# Mutations in a minibinder directed at CsgC

The target was the curli assembly protein CsgC from Pontibacter.

Target sequence: MIMFNVDNIAPTASQCMAHMNIQRGNGLLVVSGMFENKSPQTVYLSYKFKCIRVSATGRSANSQSGSFVAAPDQIVSFSKTSLCIRPSDSYDLLLEIYDGKLLLASQALAVPQL

Starting binder sequence: SVTEEKIEVEYKDDDGDKIFIFRVTLRPTSGTTTLKLKVNGDEQSIEQDHPGDLHVEIEIVDPDTEVTATAEVL

The predicted pose of the binder on its target:
């Protein structure tokens, strides 16, 4: 699991927040990426999401990236990913939010095997 | 609505590992876009209800068998 300790980096007065919401049940892992723009400006952002699956026989990596726009005071659900999961596997998740090349926020979470 | 759909498949050697890569690139422009992927029986879907480029890459290191991969945009 890779975790970035960059929670004190903010582009405009530390008014931007990012969060992964994770729900697990019925063989599914549902991951929603959320961004709250607490600044007075419209921002044009990109994200990277990575999920590393580790099984008894090996591993795979899923990477997702995209762009979104957040108006002042907007909360954006910029992606929702549903994964069919296996109880014997573990999943490491990493979300990064960028303004151009500048990393604004990141979050790492681990979803252990059952 | 989507103005671009691109699917790419790559096999490569990286420092002694055989790597399978499946890439999907979309350009959603309006409404809700759902991308459904199935790679070696493992299913996922991605839902985006706003415009914005979407790029997905699935990487499998040293696959034991021939990899099957499909993508569907709804």
């Amino acid at each position: 699991m890779i975790m970035f300790n960059v929670d004190n980096i903010a582009p405009t007065a530390s008014q931007c927040m990012a969060h992964m919401n994770i729900q697990r049940g019925n063989g599914l892992l549902v991951v929603s990426g959320m961004f709250e723009n607490k600044s007075p400006q419209t921002v044009y952002l990109s994200y990277k999401f990575k999920c590393i699956r580790v099984s008894a026989t090996g591993r795979s990596a899923n990477s997702q990236s995209g762009s979104f726009v957040a108006a002042p005071d907007q909360i954006v659900s910029f992606s929702k990913t549903s994964l069919c999961i296996r109880p014997s596997d573990s999943y490491d998740l990493l979300l990064e939010i960028y303004d151009g090349k500048l990393l604004l926020a990141s979050q790492a979470l681990a979803v252990p095997q059952l | 609505s989507v103005t671009e759909e691109k699917i790419e498949v790559e096999y490569k050697d990286d420092d002694g590992d055989k790597i399978f890569i499946f890439r999907v690139t979309l350009r959603p422009t309006s409404g809700t876009t759902t991308l459904k992927l199935k790679v070696n029986g493992d299913e996922q879907s991605i839902e985006q209800d706003h415009p914005g480029d979407l790029h997905v890459e699935i990487e499998i290191v040293d696959p034991d068998t021939e990899v099957t991969a499909t993508a569907e945009v709804l």

All structures and binding outcomes described here were predicted computationally, and none was measured.

Trial 1. Binder Glu43, which paired backbones with target Cys84 and packed against it, was mutated to Leu, and Gln44, which lay against target Leu83, to Glu. Predicted affinity fell relative to the starting baseline. Leu43 kept only the pairing, while Glu44 added contacts with target Asn62 and Thr81. Binder Asp42 lost its salt bridge to target Arg53, one of the losses that may have outweighed those gains.

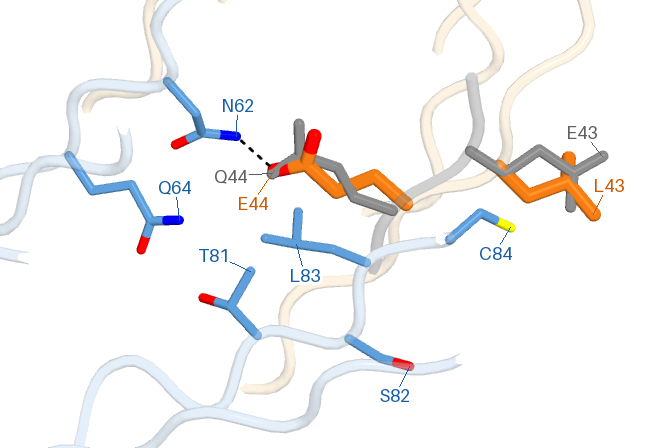
Glu43 to Leu and Gln44 to Glu near target Asn62, Leu83 and Cys84, with old side chains gray, new ones orange and target residues blue. Dashes in these pictures mark polar contacts in a single prediction; the text counts only contacts that most of the models share.

Trial 2. Gln44 to Phe replaced the neighbor of target Leu83, and His50 to Thr replaced a loop residue that touched target Phe68 and Phe78 and hydrogen-bonded to the latter's backbone. Predicted binding was weaker. Phe44 scarcely reached the target, and Thr50 settled against target Ser79, so the loss of either original contact could have mattered.

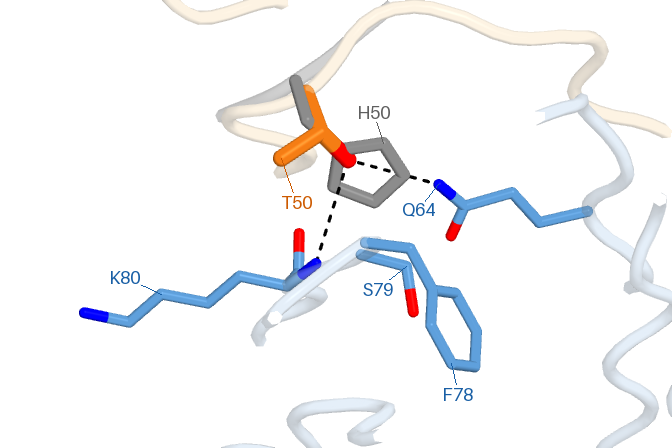
His50 to Thr near target Phe78 and Ser79, with the old binder superimposed on the new pose.

Trial 3. His50 to Asp altered the same aromatic contact, and Glu59 to Ala a backbone partner of target Ala61. The pair was predicted to weaken binding. Asp50 only grazed target Phe78, and Ala59 paired with target Arg59 instead. A carboxylate probably suited the phenylalanine patch less well than the histidine ring.

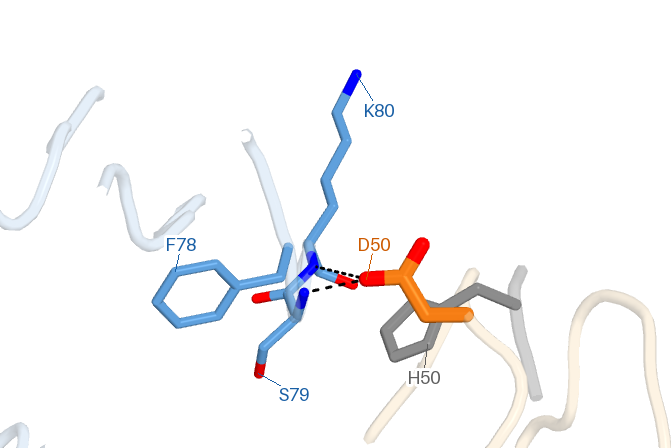
His50 to Asp near target Phe78, Ser79 and Lys80, with the old binder overlaid on the new pose.

Trial 4. The mutations were Glu43 to Val, Gln48 to Asp and His55 to Ile. Glu43 and His55 had paired with target Cys84 and Ser65, while Gln48 had brushed target Tyr47 and Phe78. Predicted binding was reduced. Both pairings survived, but binder His50 and Asp53 lost their hydrogen bonds to the target, suggesting a disturbed loop.

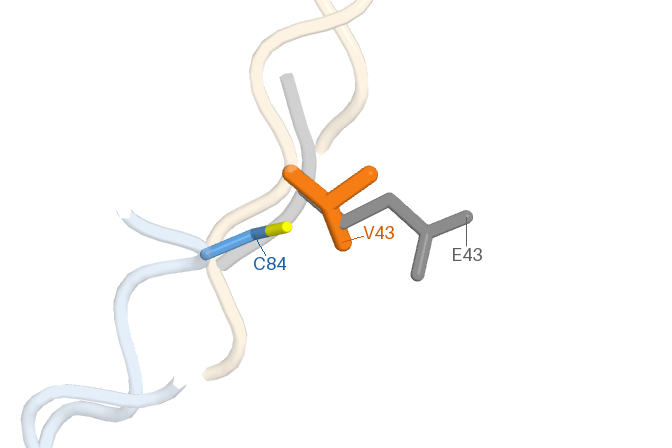
Glu43 to Val beside target Cys84.

Trial 5. Ser45 to Asn changed a backbone partner of target Ser82, and Leu54 to Tyr a side chain resting on target Gln64. Predicted affinity fell. Asn45 kept its pairing, but Tyr54 made only glancing contacts, perhaps because the larger ring fitted poorly.

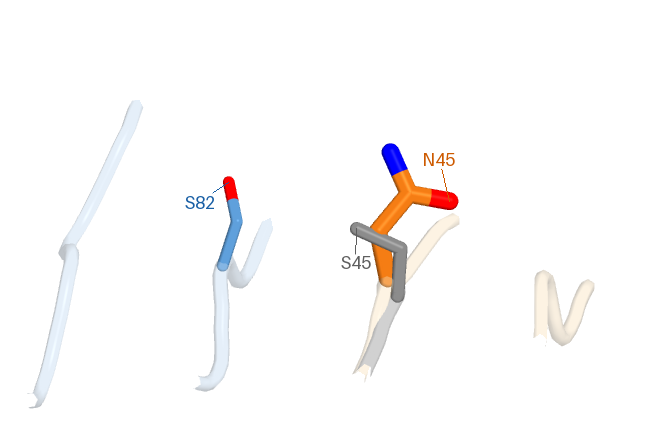
Ser45 to Asn beside target Ser82.

Trial 6. Binder His50, beside target Phe68 and Phe78, became Leu, and Glu57, paired with target Ser63, became Thr. The combination was predicted to be damaging. Thr57 stayed paired and Leu50 still touched target Phe68, but its contacts with Phe78 were gone. Hydrophobicity alone apparently could not replace a ring that also formed a hydrogen bond.

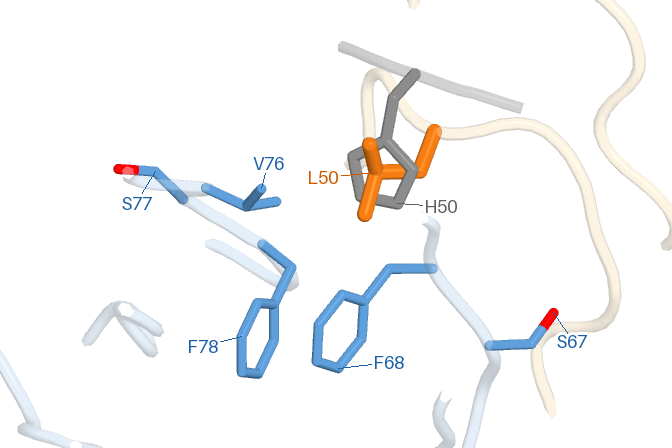
His50 to Leu near target Phe68 and Phe78.

Trial 7. Glu47 to Leu, Gly52 to Met and Ile60 to Arg were combined. Glu47 had paired with target Lys80, whereas Gly52 had skimmed target Ser67, and Ile60 target Arg59 and Ser60. Predicted binding was far weaker. Met52 lodged among target Tyr47, Ser67, Phe68 and Phe78, but binder His50 lost its Phe68 contact and its hydrogen bond. Crowding of the loop, or repulsion between Arg60 and target Arg59, may have contributed.

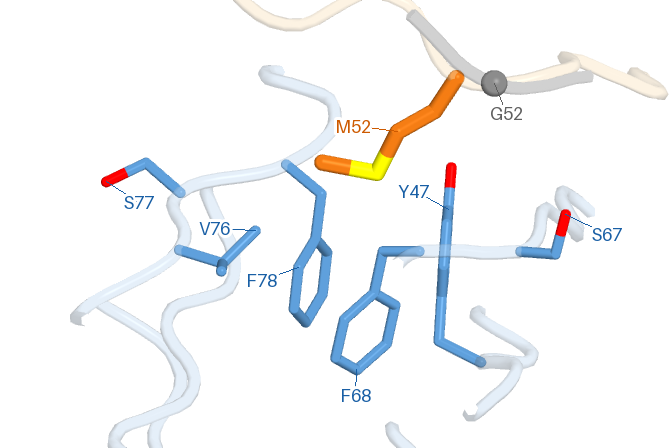
Gly52 to Met near target Tyr47, Ser67, Phe68 and Phe78.

Trial 8. Asp42 to Glu lengthened a side chain salt-bridged to target Arg53 and Arg86, and Leu54 to Lys replaced the one against target Gln64. Predicted affinity rose, and this design became the baseline. Glu42 kept both bridges, while Lys54 hydrogen-bonded to target Tyr47 and Gln64. A flexible amine plausibly suited these polar neighbors, although neither mutation was tested alone.

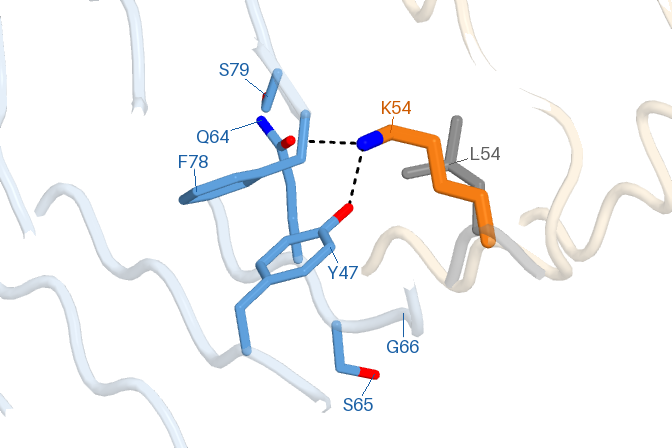
Leu54 to Lys near target Tyr47 and Gln64.

Trial 9. Binder Glu42, bridging both target arginines, was returned to Asp, and His50, now against target Val76, was mutated to Trp. Predicted affinity fell sharply. Asp42 retained the bridges, but Trp50 found no stable contact, which suggested that the indole was too bulky for this site.

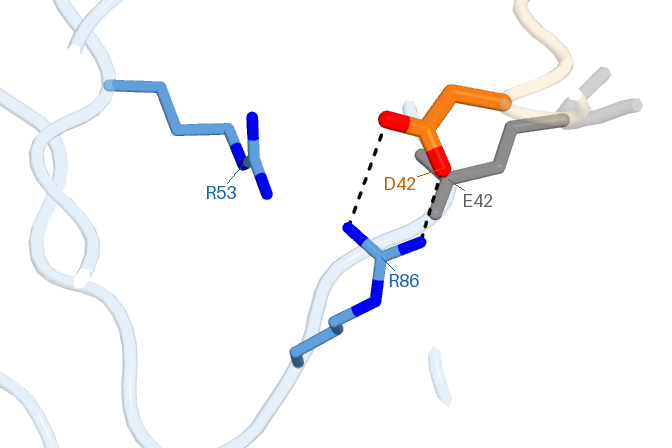
Glu42 to Asp with target Arg53 and Arg86.

Trial 10. Ile58 to Ser shortened a side chain lying on target Asn62, and Glu59 to Val changed the partner of target Ala61. Predicted binding was reduced. Val59 stayed paired, and Ser58 hydrogen-bonded to Asn62, a bond that may not have repaid the lost nonpolar packing.

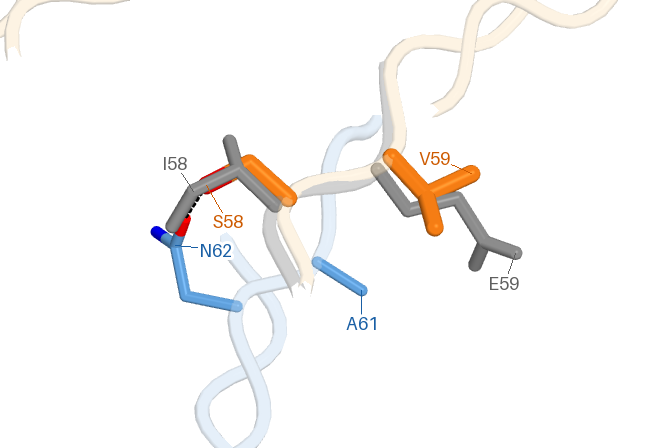
Ile58 to Ser and Glu59 to Val beside target Ala61 and Asn62.

Trial 11. Ile7 to Thr, Gln48 to Asp and Asp49 to Leu were made together. Ile7 had no lasting target contact, Gln48 lightly touched target Tyr47 and Phe78, and Asp49 grazed target Ser77. Predicted binding was improved, and all three entered the baseline. Asp48 packed against target Phe78 and Lys80 and paired with Ser79, while binder His50 bonded to the backbone of target Ser77. Neither Thr7 nor Leu49 held a steady contact. Since Asp48 had hardly engaged in trial 4, its fit probably depended on the surrounding sequence.

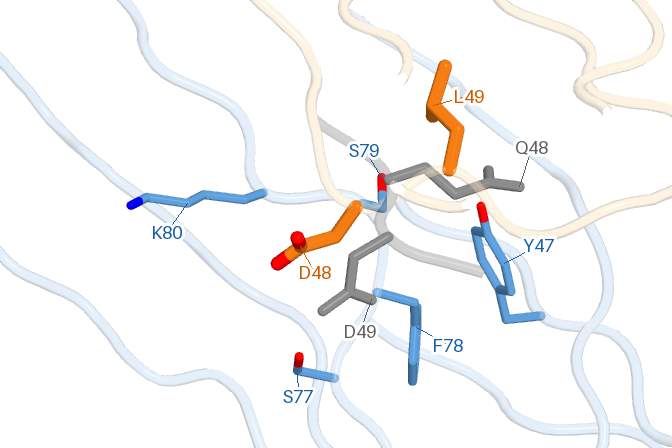
Gln48 to Asp and Asp49 to Leu near target Phe78, Ser79 and Lys80.

Trial 12. Ser45 to Ala changed the partner of target Ser82, and Ile46 to Lys a residue packed against target Gln64 and Ser79. The mutations were predicted to strengthen binding and were both carried forward. Lys46 took over the Ser82 pairing and Ala45 met target Leu83. Binder Gln44 now paired with target Cys84, and binder Glu47 hydrogen-bonded to target Gln64 and Thr81. The strand appeared to have slipped by one residue into a more favorable register.

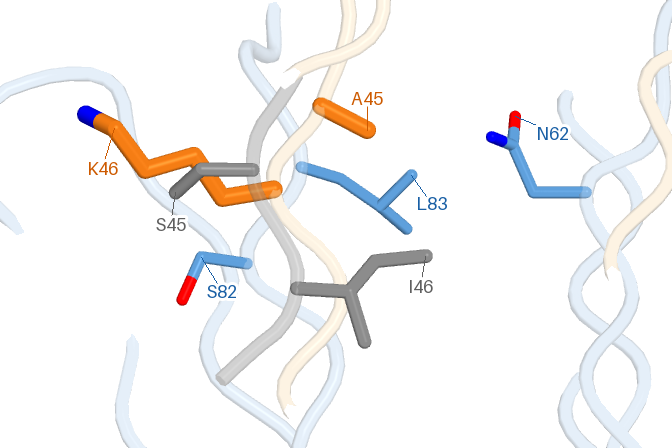
Ser45 to Ala and Ile46 to Lys near target Ser82 and Leu83, with the old binder superimposed on the new pose.

Trial 13. The mutations were Leu37 to Ala, Lys54 to Phe and Glu59 to Ser. Leu37 had brushed target Asn62, while Lys54 and Glu59 had bonded to the backbones of target Ser67 and Ala61. Predicted binding was much weaker. Phe54 rested on target Gln64 without that hydrogen bond, Ser59 came unpaired, and binder Gln44 and Ala45 lost contacts. Both interface strands seemed to have loosened.

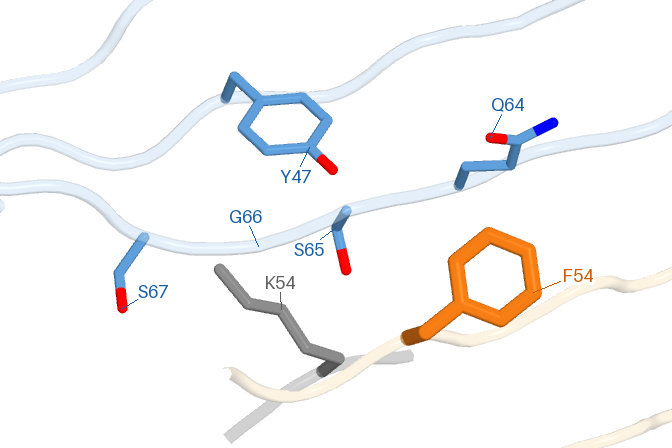
Lys54 to Phe near target Tyr47, Gln64 and Ser67.

Trial 14. Leu37 to Lys, Asp48 to Ser and Glu57 to Asp were combined. Leu37 lay near target Asn62, Asp48 held target Lys80 by backbone pairing and a salt bridge, and Glu57 paired with target Ser63. The set was predicted to be severely damaging. The binder could not be placed reliably, leaving no contacts to explain the result.

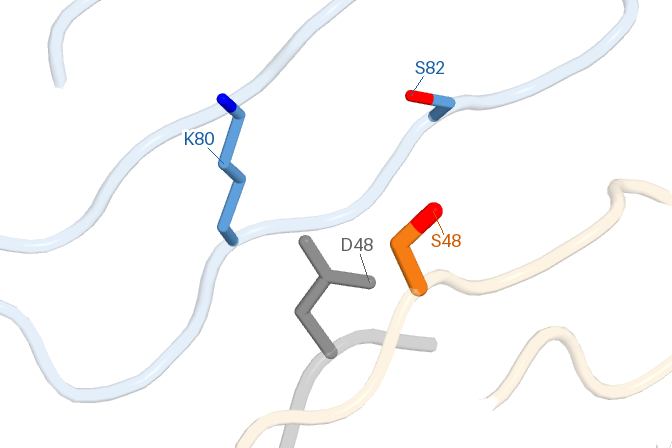
Asp48 to Ser with target Lys80 and Ser82.

Trial 15. Asp48 to Glu extended the partner of target Lys80, and Ile60 to Leu altered a marginal contact with target Arg59 and Ser60. Predicted binding was essentially unchanged, and the baseline was retained. Both residues reproduced the earlier contacts, suggesting room for a longer acid at position 48.

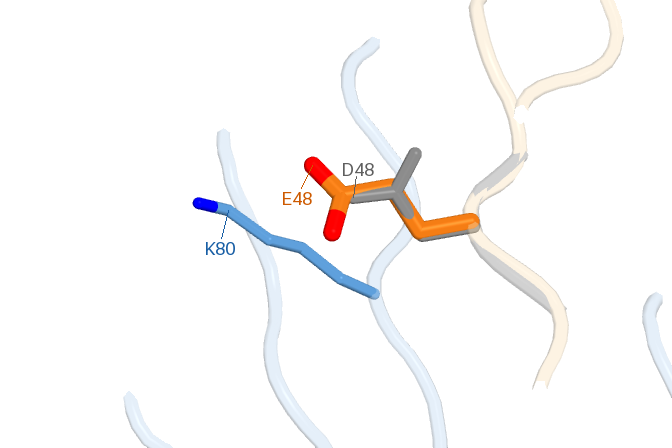
Asp48 to Glu beside target Lys80.

Trial 16. Asp48 to Gln, Lys54 to Ala and His55 to Ile changed the respective partners of target Lys80, Ser67 and Ser65. They were predicted to be tolerated, with binding about level, and the baseline stood. Gln48 lost the salt bridge and Ala54 the hydrogen bond, but the backbone bonds at binder positions 48 and 55 persisted. Main-chain pairing apparently mattered more here than those charged side chains.

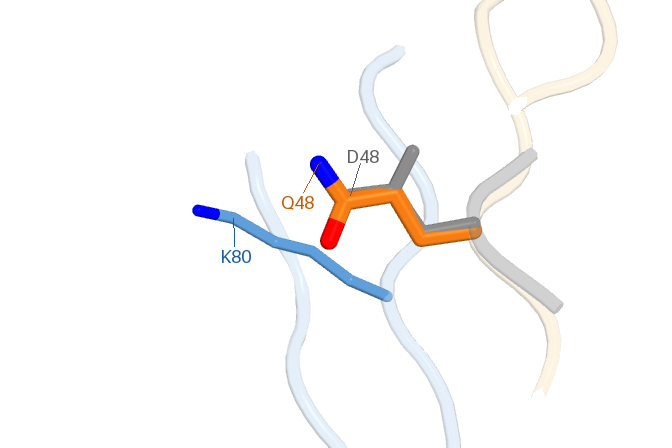
Asp48 to Gln beside target Lys80.

Trial 17. Asp53 to Ala and Ile58 to Gly changed residues that by now only skimmed the target, at Ser65 through Ser67 and at Ala61 and Asn62 respectively. Predicted affinity fell steeply. The replacements made similarly faint contacts, and binder Gln44 lost its hydrogen bond to target Asn62. That hardly explained so large a fall, though glycine may have destabilized the binder's strand.

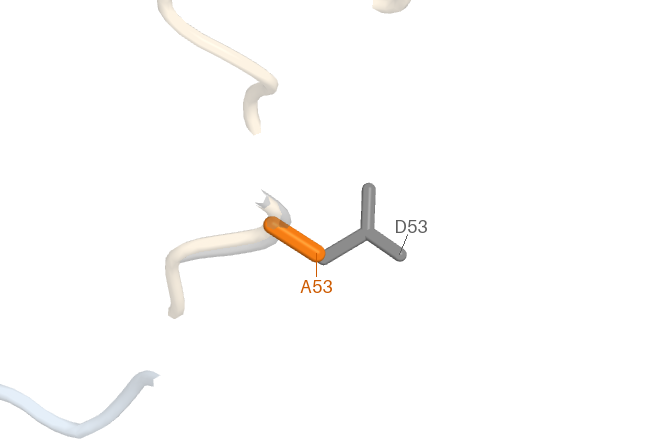
Asp53 to Ala, with no target residue near enough to be drawn.

The best design came from trial 12, with predicted binding far stronger than at the start. It carried Ile7 to Thr, Asp42 to Glu, Ser45 to Ala, Ile46 to Lys, Gln48 to Asp, Asp49 to Leu and Leu54 to Lys.

Final binder sequence: SVTEEKTEVEYKDDDGDKIFIFRVTLRPTSGTTTLKLKVNGEEQAKEDLHPGDKHVEIEIVDPDTEVTATAEVL

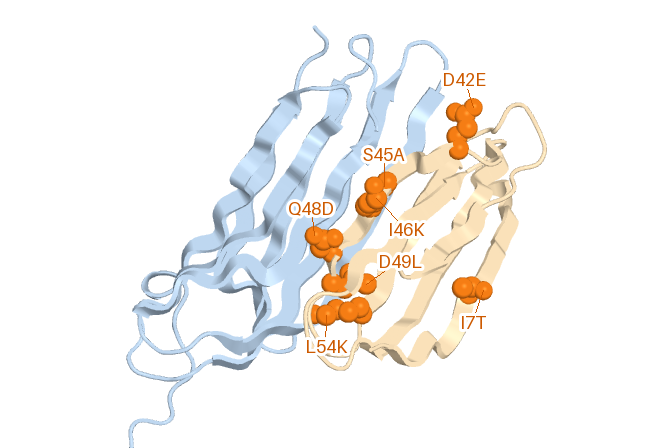
The final complex, with the target pale blue, the binder pale orange and the mutated side chains as orange spheres.

The predictions favored a binder that paired two strands with the target's backbone. Binder positions 44, 46 and 48 met target Cys84, Ser82 and Lys80, while 55, 57, 59 and 61 met target Ser65, Ser63, Ala61 and Arg59. The favored binder side chains were small Ala45 together with Lys46, hydrogen-bonding Gln44 and Glu47, Asp, Glu or Gln at 48, and His50 beside target Phe78. Lys suited binder position 54, although Ala was later tolerated.

The predictions disfavored designs that replaced binder His50, put an aromatic ring at 54, shrank Ile58, or replaced Leu37 or Glu59. Each of those changes came with other mutations, so its individual cost remained an inference.